# A nanobody built around a tyrosine on a bacterial response regulator

A tyrosine on one helix of this bacterial response regulator sat at the centre of a nanobody's modelled binding site, surrounded by binder side chains. Both the structures and the outcomes below were computed, with no affinity measurements behind them.

Target: MFVSKTSPQKTAEQSEKWKNKVLWVDDRPENNVYERKAFESQGIEFSLAQSTNEAMENLKNNKYAAIISDMGRKEGSQEGYVLLEKLRKSGKQTPYFIYACSNSHEHKMMALERGAQGSTNSAQELYEMVMNRIAN

Starting nanobody: QVQLQESGGGLVQAGGSLRLSCAGSGRTFPIEAVAWFRQAPGKEREFVSSIFHSGSLTVYRDSVKGRFTIARDNAANAVYLQMNSLKPEDTAVYYCAARSAKSRDQYWGQGTQVTVSS

The predicted pose of the binder on its target:
């Protein structure tokens, strides 16, 4: 028997759920299963979007603790920055991380200048950056 | 490019243990993760465990947590899966896979059979 006096708990749970929700934007989500399982083992729940437009629809309907985006997608080679620009123009400051093939200092600095919180090609570095930012 | 070879499979009674090894050879690129998958006959291949490049981040499917342990030996260029308290439902071909950081290419071994008898 589970006591059914959880109505306030349901509301509180919904107001806190975004703190463990991350949006992952990648037109080939099968390529980030290893990464997603590492985050999920720590209680992270993902929404997956395969395009900038789909990501914007998710953002309209949901609050997220962070966004992870690839750089190139089917619709363009710089879609990681296209999405970031749209997000920041809308006034949202959601932590944003680029997961891309380059790990060069120049590309990492460019991501920061454009308003991302980090950029990496390393799954472990991505995990550490995102989890550190979500934890504050 | 990267060649992976599994070993350590075999027949074992329920409750027993096996240690699988995944040894890498050939040309290397930055490898960000090594994982074990398994596939029973007629079933889809399923994730078992993974370990990332530093060895400090490990992931396990729920049904093997506490029974299986993954570890990395970078000097030997090898990853191990210690499987304890084996159950008949652990019977499968076990594959190791490695994933490169740069290209996200995935490299697969040929598999090693694990059979757990009741």
């Amino acid at each position: 028997m589970f006591v059914s006096k959880t109505s306030p708990q349901k509301t509180a749970e919904q107001s806190e759920k975004w703190k463990n929700k991350v949006l992952w934007v990648d037109d080939r989500p099968e390529n980030n299963v290893y990464e997603r399982k590492a985050f999920e083992s720590q209680g992270i729940e993902f929404s997956l979007a395969q395009s900038t437009n789909e990501a914007m629809e998710n953002l309209k309907n949901n609050k997220y603790a962070a966004i992870i985006s690839d750089m190139g997608r089917k619709e363009g080679s710089q879609e990681g920055y296209v999405l970031l620009e749209k997000l920041r123009k809308s006034g949202k400051q959601t932590p944003y991380f680029i997961y891309a093939c380059s790990n060069s200092h120049e590309h990492k600095m460019m991501a920061l200048e454009r308003g991302a919180q980090g950029s990496t090609n390393s799954a472990q570095e991505l995990y550490e950056m995102v989890m550190n930012r979500i934890a504050n | 490019q990267v060649q992976l070879q599994e070993s350590g499979g075999g027949l074992v009674q329920a409750g027993g243990s096996l240690r699988l090894s995944c040894a890498g050879s050939g040309r290397t690129f930055p490898i960000e993760a090594v994982a074990w998958f398994r596939q029973a006959p007629g079933k889809e291949r399923e994730f078992v465990s993974s370990i990332f490049h530093s060895g400090s981040l490990t992931v396990y499917r729920d049904s093997v947590k506490g029974r299986f342990t993954i570890a990395r030996d970078n000097a030997a260029n090898a990853v191990y899966l210690q499987m304890n308290s084996l159950k008949p439902e652990d019977t499968a071909v076990y594959y190791c896979a490695a994933r490169s950081a740069k290209s996200r290419d995935q490299y697969w071994g040929q598999g090693t059979q694990v059979t757990v008898s009741s």

Numbering is sequential along each chain, rather than following an antibody scheme. The tyrosine is the target's Tyr34. Every replacement was made in the binder, on the best design so far, which changed only where stated.

## 1. Arg99 to Leu and Gln106 to Phe

These two CDR3 replacements gave a much looser predicted binder than the start. Both original residues lay against target Tyr34, and Arg99 also formed a salt bridge with target Glu35 and a hydrogen bond to the backbone of target Asn31. Leucine's side chain can make neither bond. The variant could not be placed reliably, and neither change could be blamed separately.

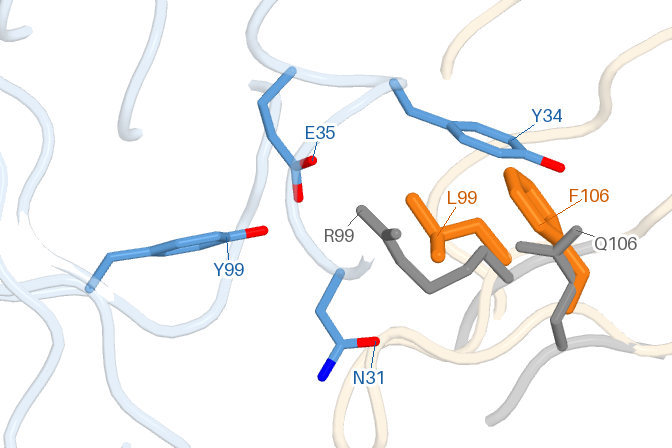
Arg99 to Leu and Gln106 to Phe, overlaid on the earlier pose near target Asn31, Tyr34 and Glu35, with old side chains gray, new ones orange and target residues blue. These views use one predicted model apiece and draw its polar contacts as dashes; the text follows the consensus of the predictions, so the two can differ.

## 2. Ala101 to Ser and Arg104 to Leu

This CDR3 pair seemed to hurt predicted binding. Ala101 had only grazed target Asn121, whereas Arg104 paired with target Asp26, rested on target Tyr99 and hydrogen-bonded to its backbone. Losing the charge is a plausible cause, but the pose was uncertain and the serine may have contributed.

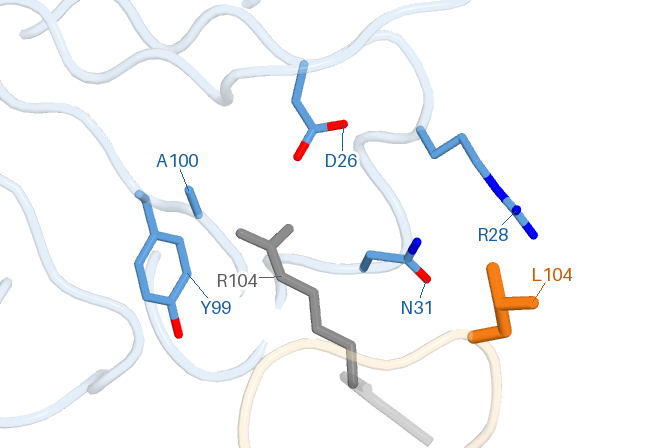
Arg104 to Leu, overlaid on the earlier pose near target Asp26 and Tyr99.

## 3. Phe52 to Ile and Gln106 to Leu

Together, these rendered the modelled binder far less sticky. Phe52, in CDR2, had spanned target Tyr34, Ala38 and Ala123, a patch that branched isoleucine may cover poorly. Leucine also removed a polar group beside target Tyr34. No dependable pose emerged to distinguish the effects.

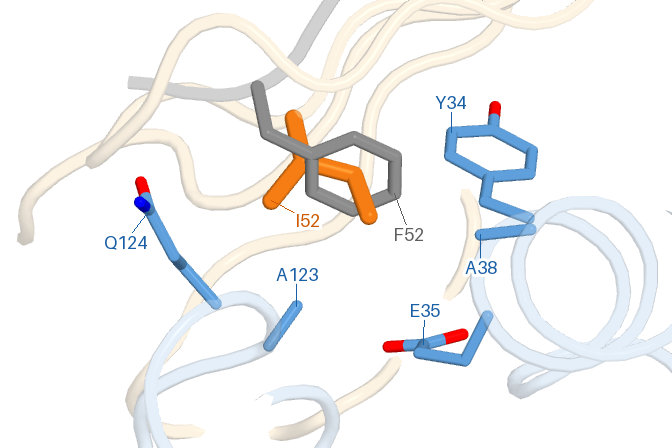
Phe52 to Ile near target Tyr34, Ala38 and Ala123.

## 4. Phe52 to Tyr and Asp105 to Arg

On this prediction, the two replacements would weaken binding. Tyrosine added a hydroxyl to the ring covering the target's two alanines, while arginine reversed the charge at a CDR3 position with no consistent target contact. The placement was too doubtful to reveal new contacts.

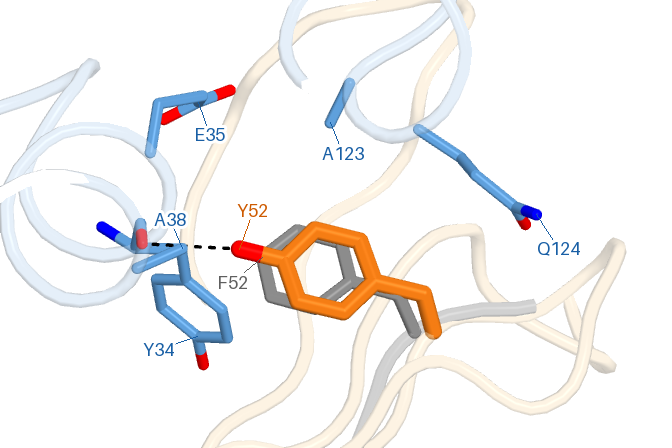
Phe52 to Tyr beside target Tyr34, Ala38 and Ala123.

## 5. Leu57 to Asn and Arg99 to Lys

This combination compromised predicted affinity, leaving no trustworthy pose. Leu57, in CDR2, had leaned on target Tyr127, and asparagine offers less nonpolar surface. Lysine keeps Arg99's charge but lacks its broad, flat hydrogen-bonding group. Either change could have been responsible.

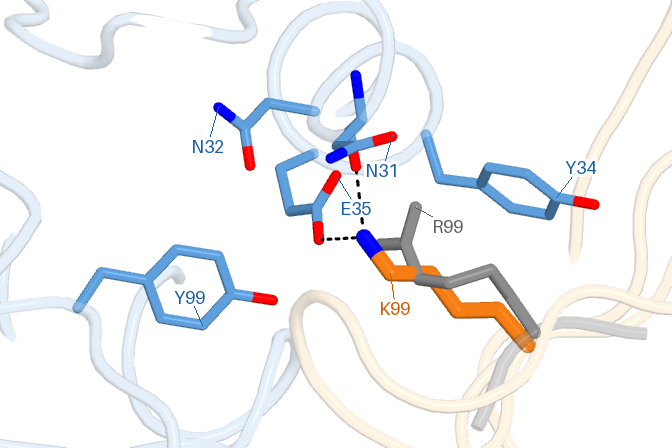
Arg99 to Lys near target Asn31, Tyr34 and Glu35.

## 6. Phe52 to Tyr

With only this replacement in place, the binder was predicted to underperform the best design so far. The pose was again uncertain, but the hydroxyl alone was enough to incur a loss. The patch at target Ala38 and Ala123 may offer it too little room or no bonding partner.

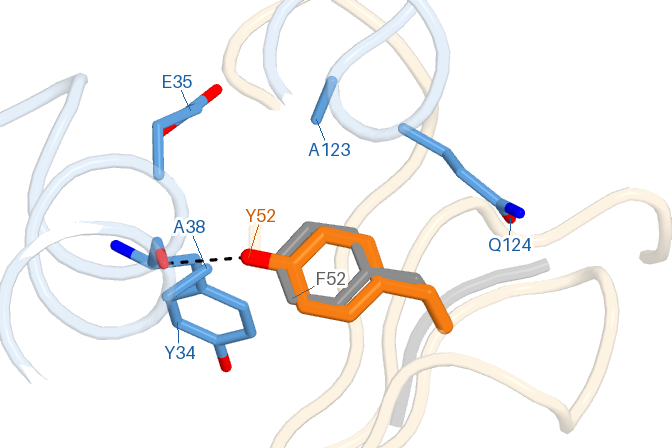
Phe52 to Tyr amid target Tyr34, Glu35, Ala38 and Ala123.

## 7. Leu57 to Ser

Serine here produced a far looser predicted binder, with no convincing placement. Small and polar, it probably could not replace leucine's hydrophobic contact with the ring of target Tyr127.

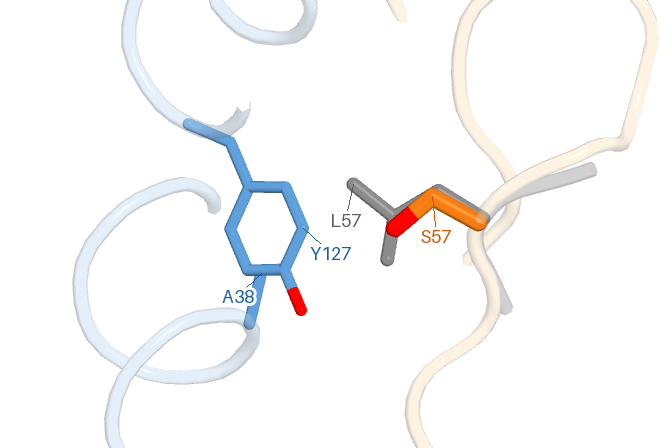
Leu57 to Ser, overlaid on the earlier pose near target Ala38 and Tyr127.

## 8. Ala33 to Arg and Ser54 to His

These replacements seemed to hurt modelled binding badly. Ala33, in CDR1, had touched target Tyr34, while Ser54, in CDR2, hydrogen-bonded to target Gln124 through both backbone and side chain. Either larger residue might have crowded its partner, but the model found no reliable arrangement.

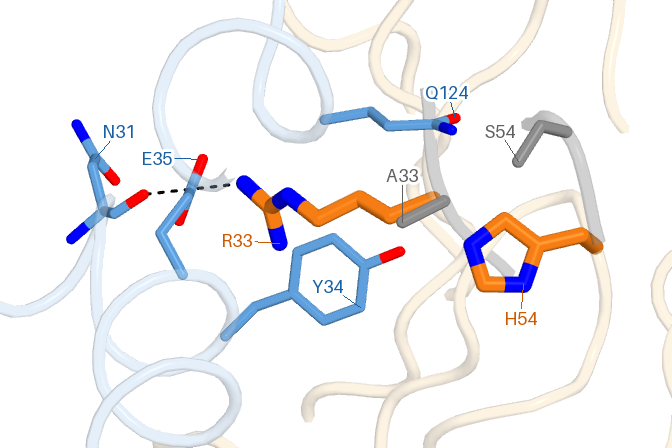
Ala33 to Arg and Ser54 to His near target Tyr34 and Gln124.

## 9. Asp105 to Thr and Gln106 to Glu

This pair made the binder stickier in the prediction and became the best design so far. Gln106 had simply rested against target Tyr34, whereas Glu106 hydrogen-bonded to it. A carboxylate is a good acceptor for a tyrosine hydroxyl, which may explain the gain. Thr105, like the aspartate, made no lasting target contact, though an indirect contribution could not be excluded.

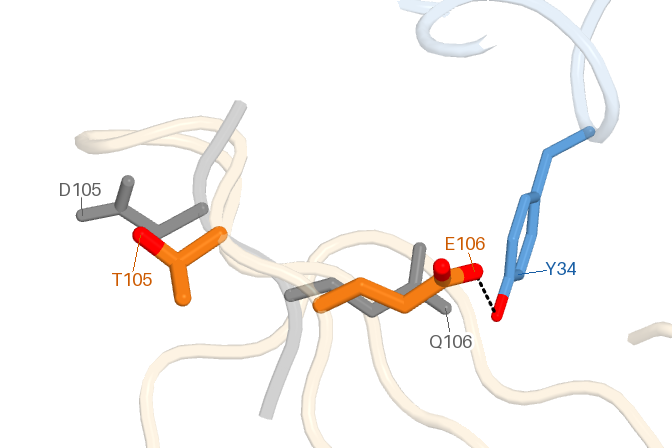
Asp105 to Thr and Gln106 to Glu with target Tyr34.

## 10. Glu106 to Ile

Isoleucine was predicted to make binding much weaker, and the pose became unreliable. Its side chain cannot hydrogen-bond to target Tyr34 as glutamate did, suggesting that this position needs a polar tip.

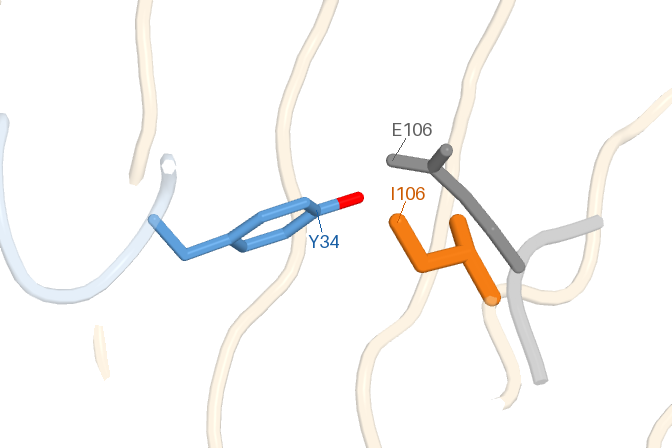
Glu106 to Ile beside target Tyr34.

## 11. Arg99 to Tyr

This replacement severely compromised computed affinity. Although tyrosine can pack and hydrogen-bond, it cannot reproduce arginine's salt bridge with target Glu35. That is a likely explanation, though there was no secure pose to confirm it.

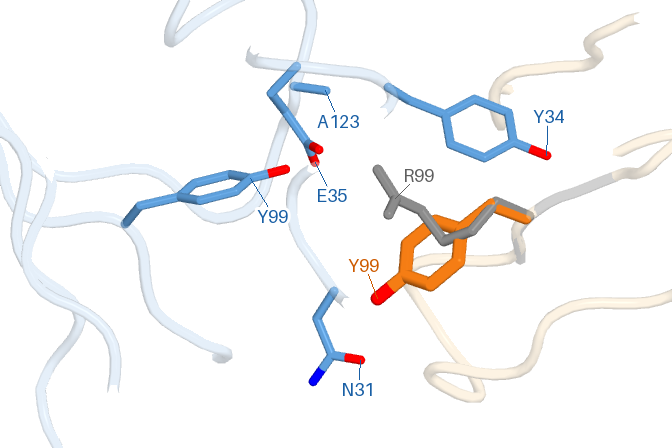
Arg99 to Tyr, overlaid on the earlier pose near target Asn31, Tyr34 and Glu35.

## 12. Arg99 to Leu

With leucine in place, the binder was expected to fall far short of the best design so far, and its position was unresolved. Hydrophobic contact with target Tyr34 apparently could not substitute for arginine's bonds to target Glu35 and Asn31.

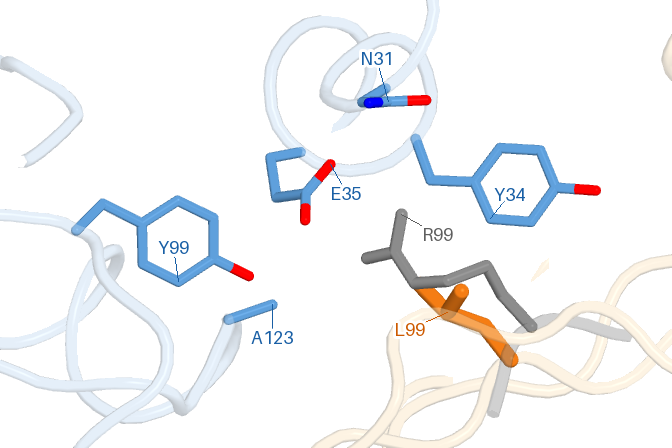
Arg99 to Leu near target Asn31, Tyr34 and Glu35.

## 13. Ala33 to Val

Valine gave a tighter predicted binder and was carried forward in the best design so far. Like alanine, it sat against target Tyr34, where two extra methyl groups may have improved the fit.

Other contacts shifted too. The backbone of binder His53 gained a hydrogen bond to target Gln124. Target Tyr99 gained a hydrogen bond with binder Arg99 and contact with binder Lys102, while losing its packing with binder Arg104. The benefit may therefore have been spread across the interface.

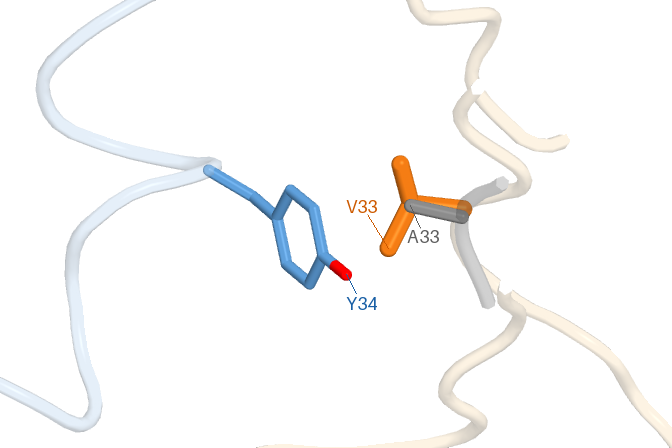
Ala33 to Val beside target Tyr34.

## 14. Ser54 to Arg and Glu106 to Asp

These two seemed to hurt predicted binding. Arg54 kept the backbone hydrogen bond to target Gln124, traded serine's side-chain bond for packing, and reached target Glu128 with a salt bridge. The shorter Asp106 touched target Tyr34 without hydrogen-bonding to it, and binder Arg99 lost its bond to target Tyr99. The new salt bridge apparently did not offset these losses.

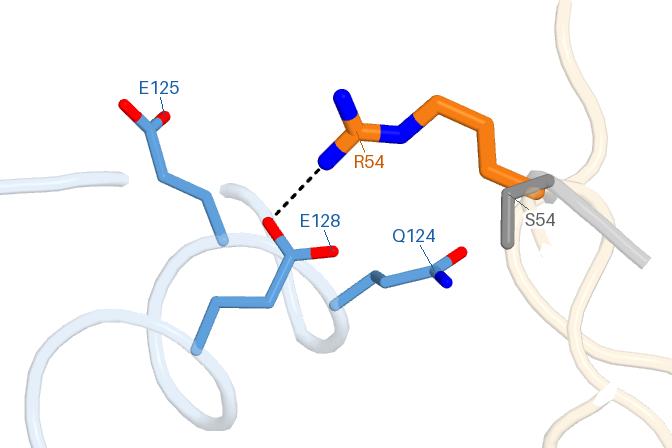
Ser54 to Arg near target Gln124, Glu125 and Glu128.

## 15. Glu106 to Phe

Phenylalanine left the modelled binder much less sticky, without a credible pose. Glutamate had both packed against target Tyr34 and hydrogen-bonded to it. An aromatic ring could in principle stack there but, like isoleucine, has no polar tip.

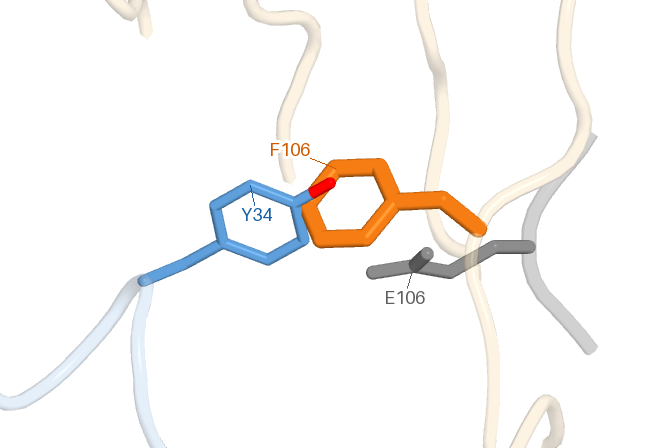
Glu106 to Phe, overlaid on the earlier pose beside target Tyr34.

## 16. Ser54 to Leu and Glu106 to Phe

By this prediction, the pair would weaken binding greatly. It removed side-chain hydrogen bonds to target Gln124 and Tyr34, and the placement was doubtful. Since Phe106 alone had caused a large drop, this variant said little about Leu54.

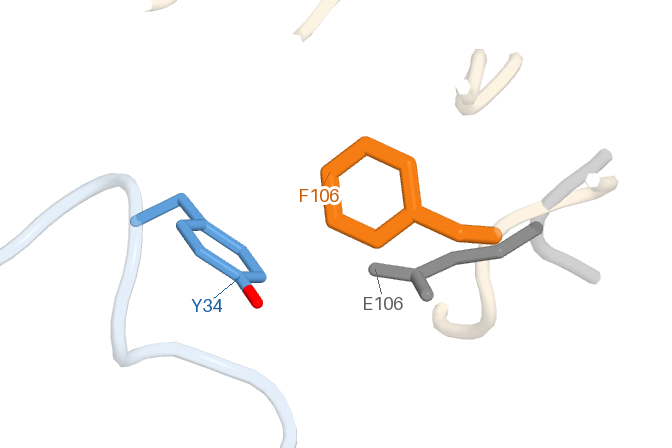
Glu106 to Phe next to target Tyr34.

## 17. Glu106 to Asn

This replacement left predicted affinity about the same, and glutamate was retained. Asparagine preserved both the packing and the hydrogen bond with target Tyr34. The bond thus seemed more important than negative charge, although polarity did not guarantee it: neither glutamine nor aspartate had formed it in their models.

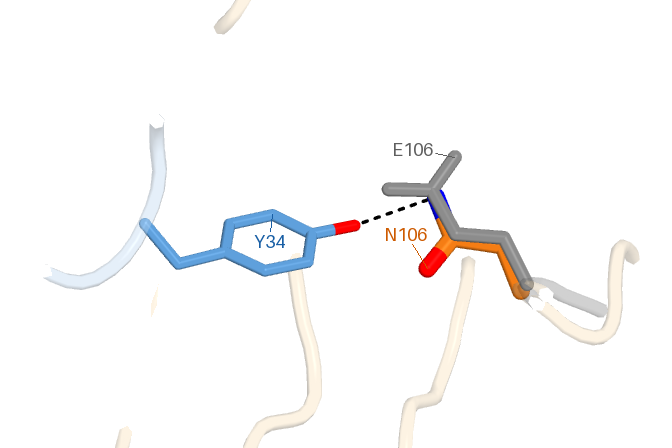
Glu106 to Asn beside target Tyr34.

## 18. Leu57 to Lys

With lysine here, the binder was predicted to trail the best design so far by a wide margin. Lys57 still touched target Tyr127, and added contact with target Ala38 and a hydrogen bond to target Ser41. Binder Phe52 also reached that tyrosine, but binder Glu32 lost its hydrogen bonds to the backbone of target Ala123 and Gln124. Those losses, or the cost of partly burying a charge, may have mattered, though the contacts did not fully explain so large a drop.

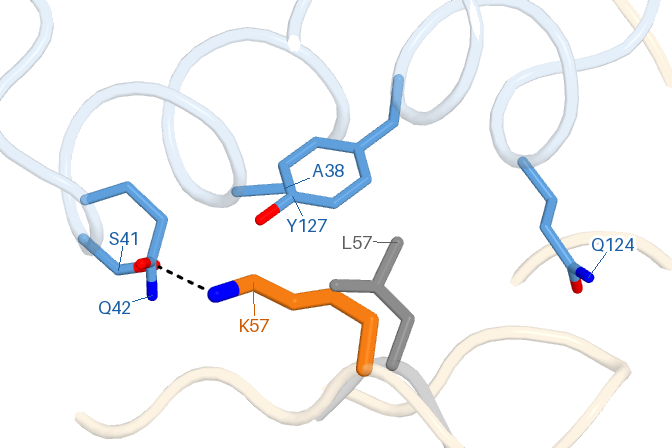
Leu57 to Lys near target Ala38, Ser41 and Tyr127.

## What this target wants

The best design overall was variant 13, carrying Ala33 to Val, Asp105 to Thr and Gln106 to Glu. It was predicted to bind far better than the start, with moderate confidence in its interface.

Final nanobody: QVQLQESGGGLVQAGGSLRLSCAGSGRTFPIEVVAWFRQAPGKEREFVSSIFHSGSLTVYRDSVKGRFTIARDNAANAVYLQMNSLKPEDTAVYYCAARSAKSRTEYWGQGTQVTVSS

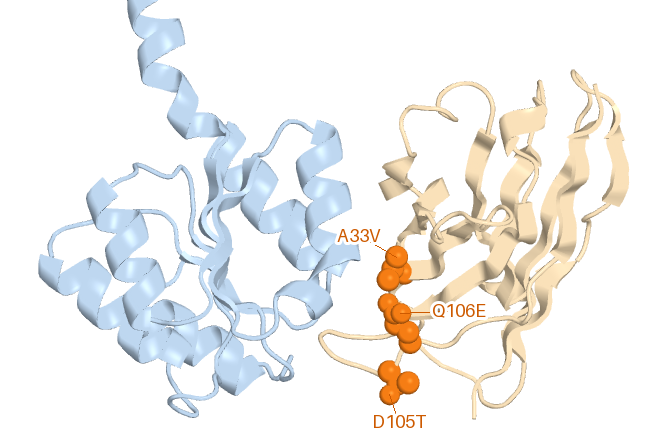
The final complex, with the target pale blue, the binder pale orange and side chains that differ from the start as orange spheres.

The predictions favor surrounding target Tyr34 with both nonpolar and polar partners. On the binder, that means valine at 33, phenylalanine at 52, a hydrogen-bonding glutamate or asparagine at 106, and arginine at 99, which also reaches target Glu35 and Asn31. Binder Ala35 and Phe37 completed this packing but were never varied.

Further out, the predictions favor leucine at binder position 57 against target Tyr127. Binder Ser54 bonded to target Gln124, though it was never replaced alone. Binder Glu32 held target Ser122 and the adjoining backbone, and binder Lys102 ended up supplying the salt bridge to target Asp26, but neither was varied.

The models argue against hydrophobic side chains at binder position 106, uncharged replacements at 99, an added hydroxyl at 52, and small polar or charged residues at 57. They also caution against gaining a new contact at the expense of existing hydrogen bonds.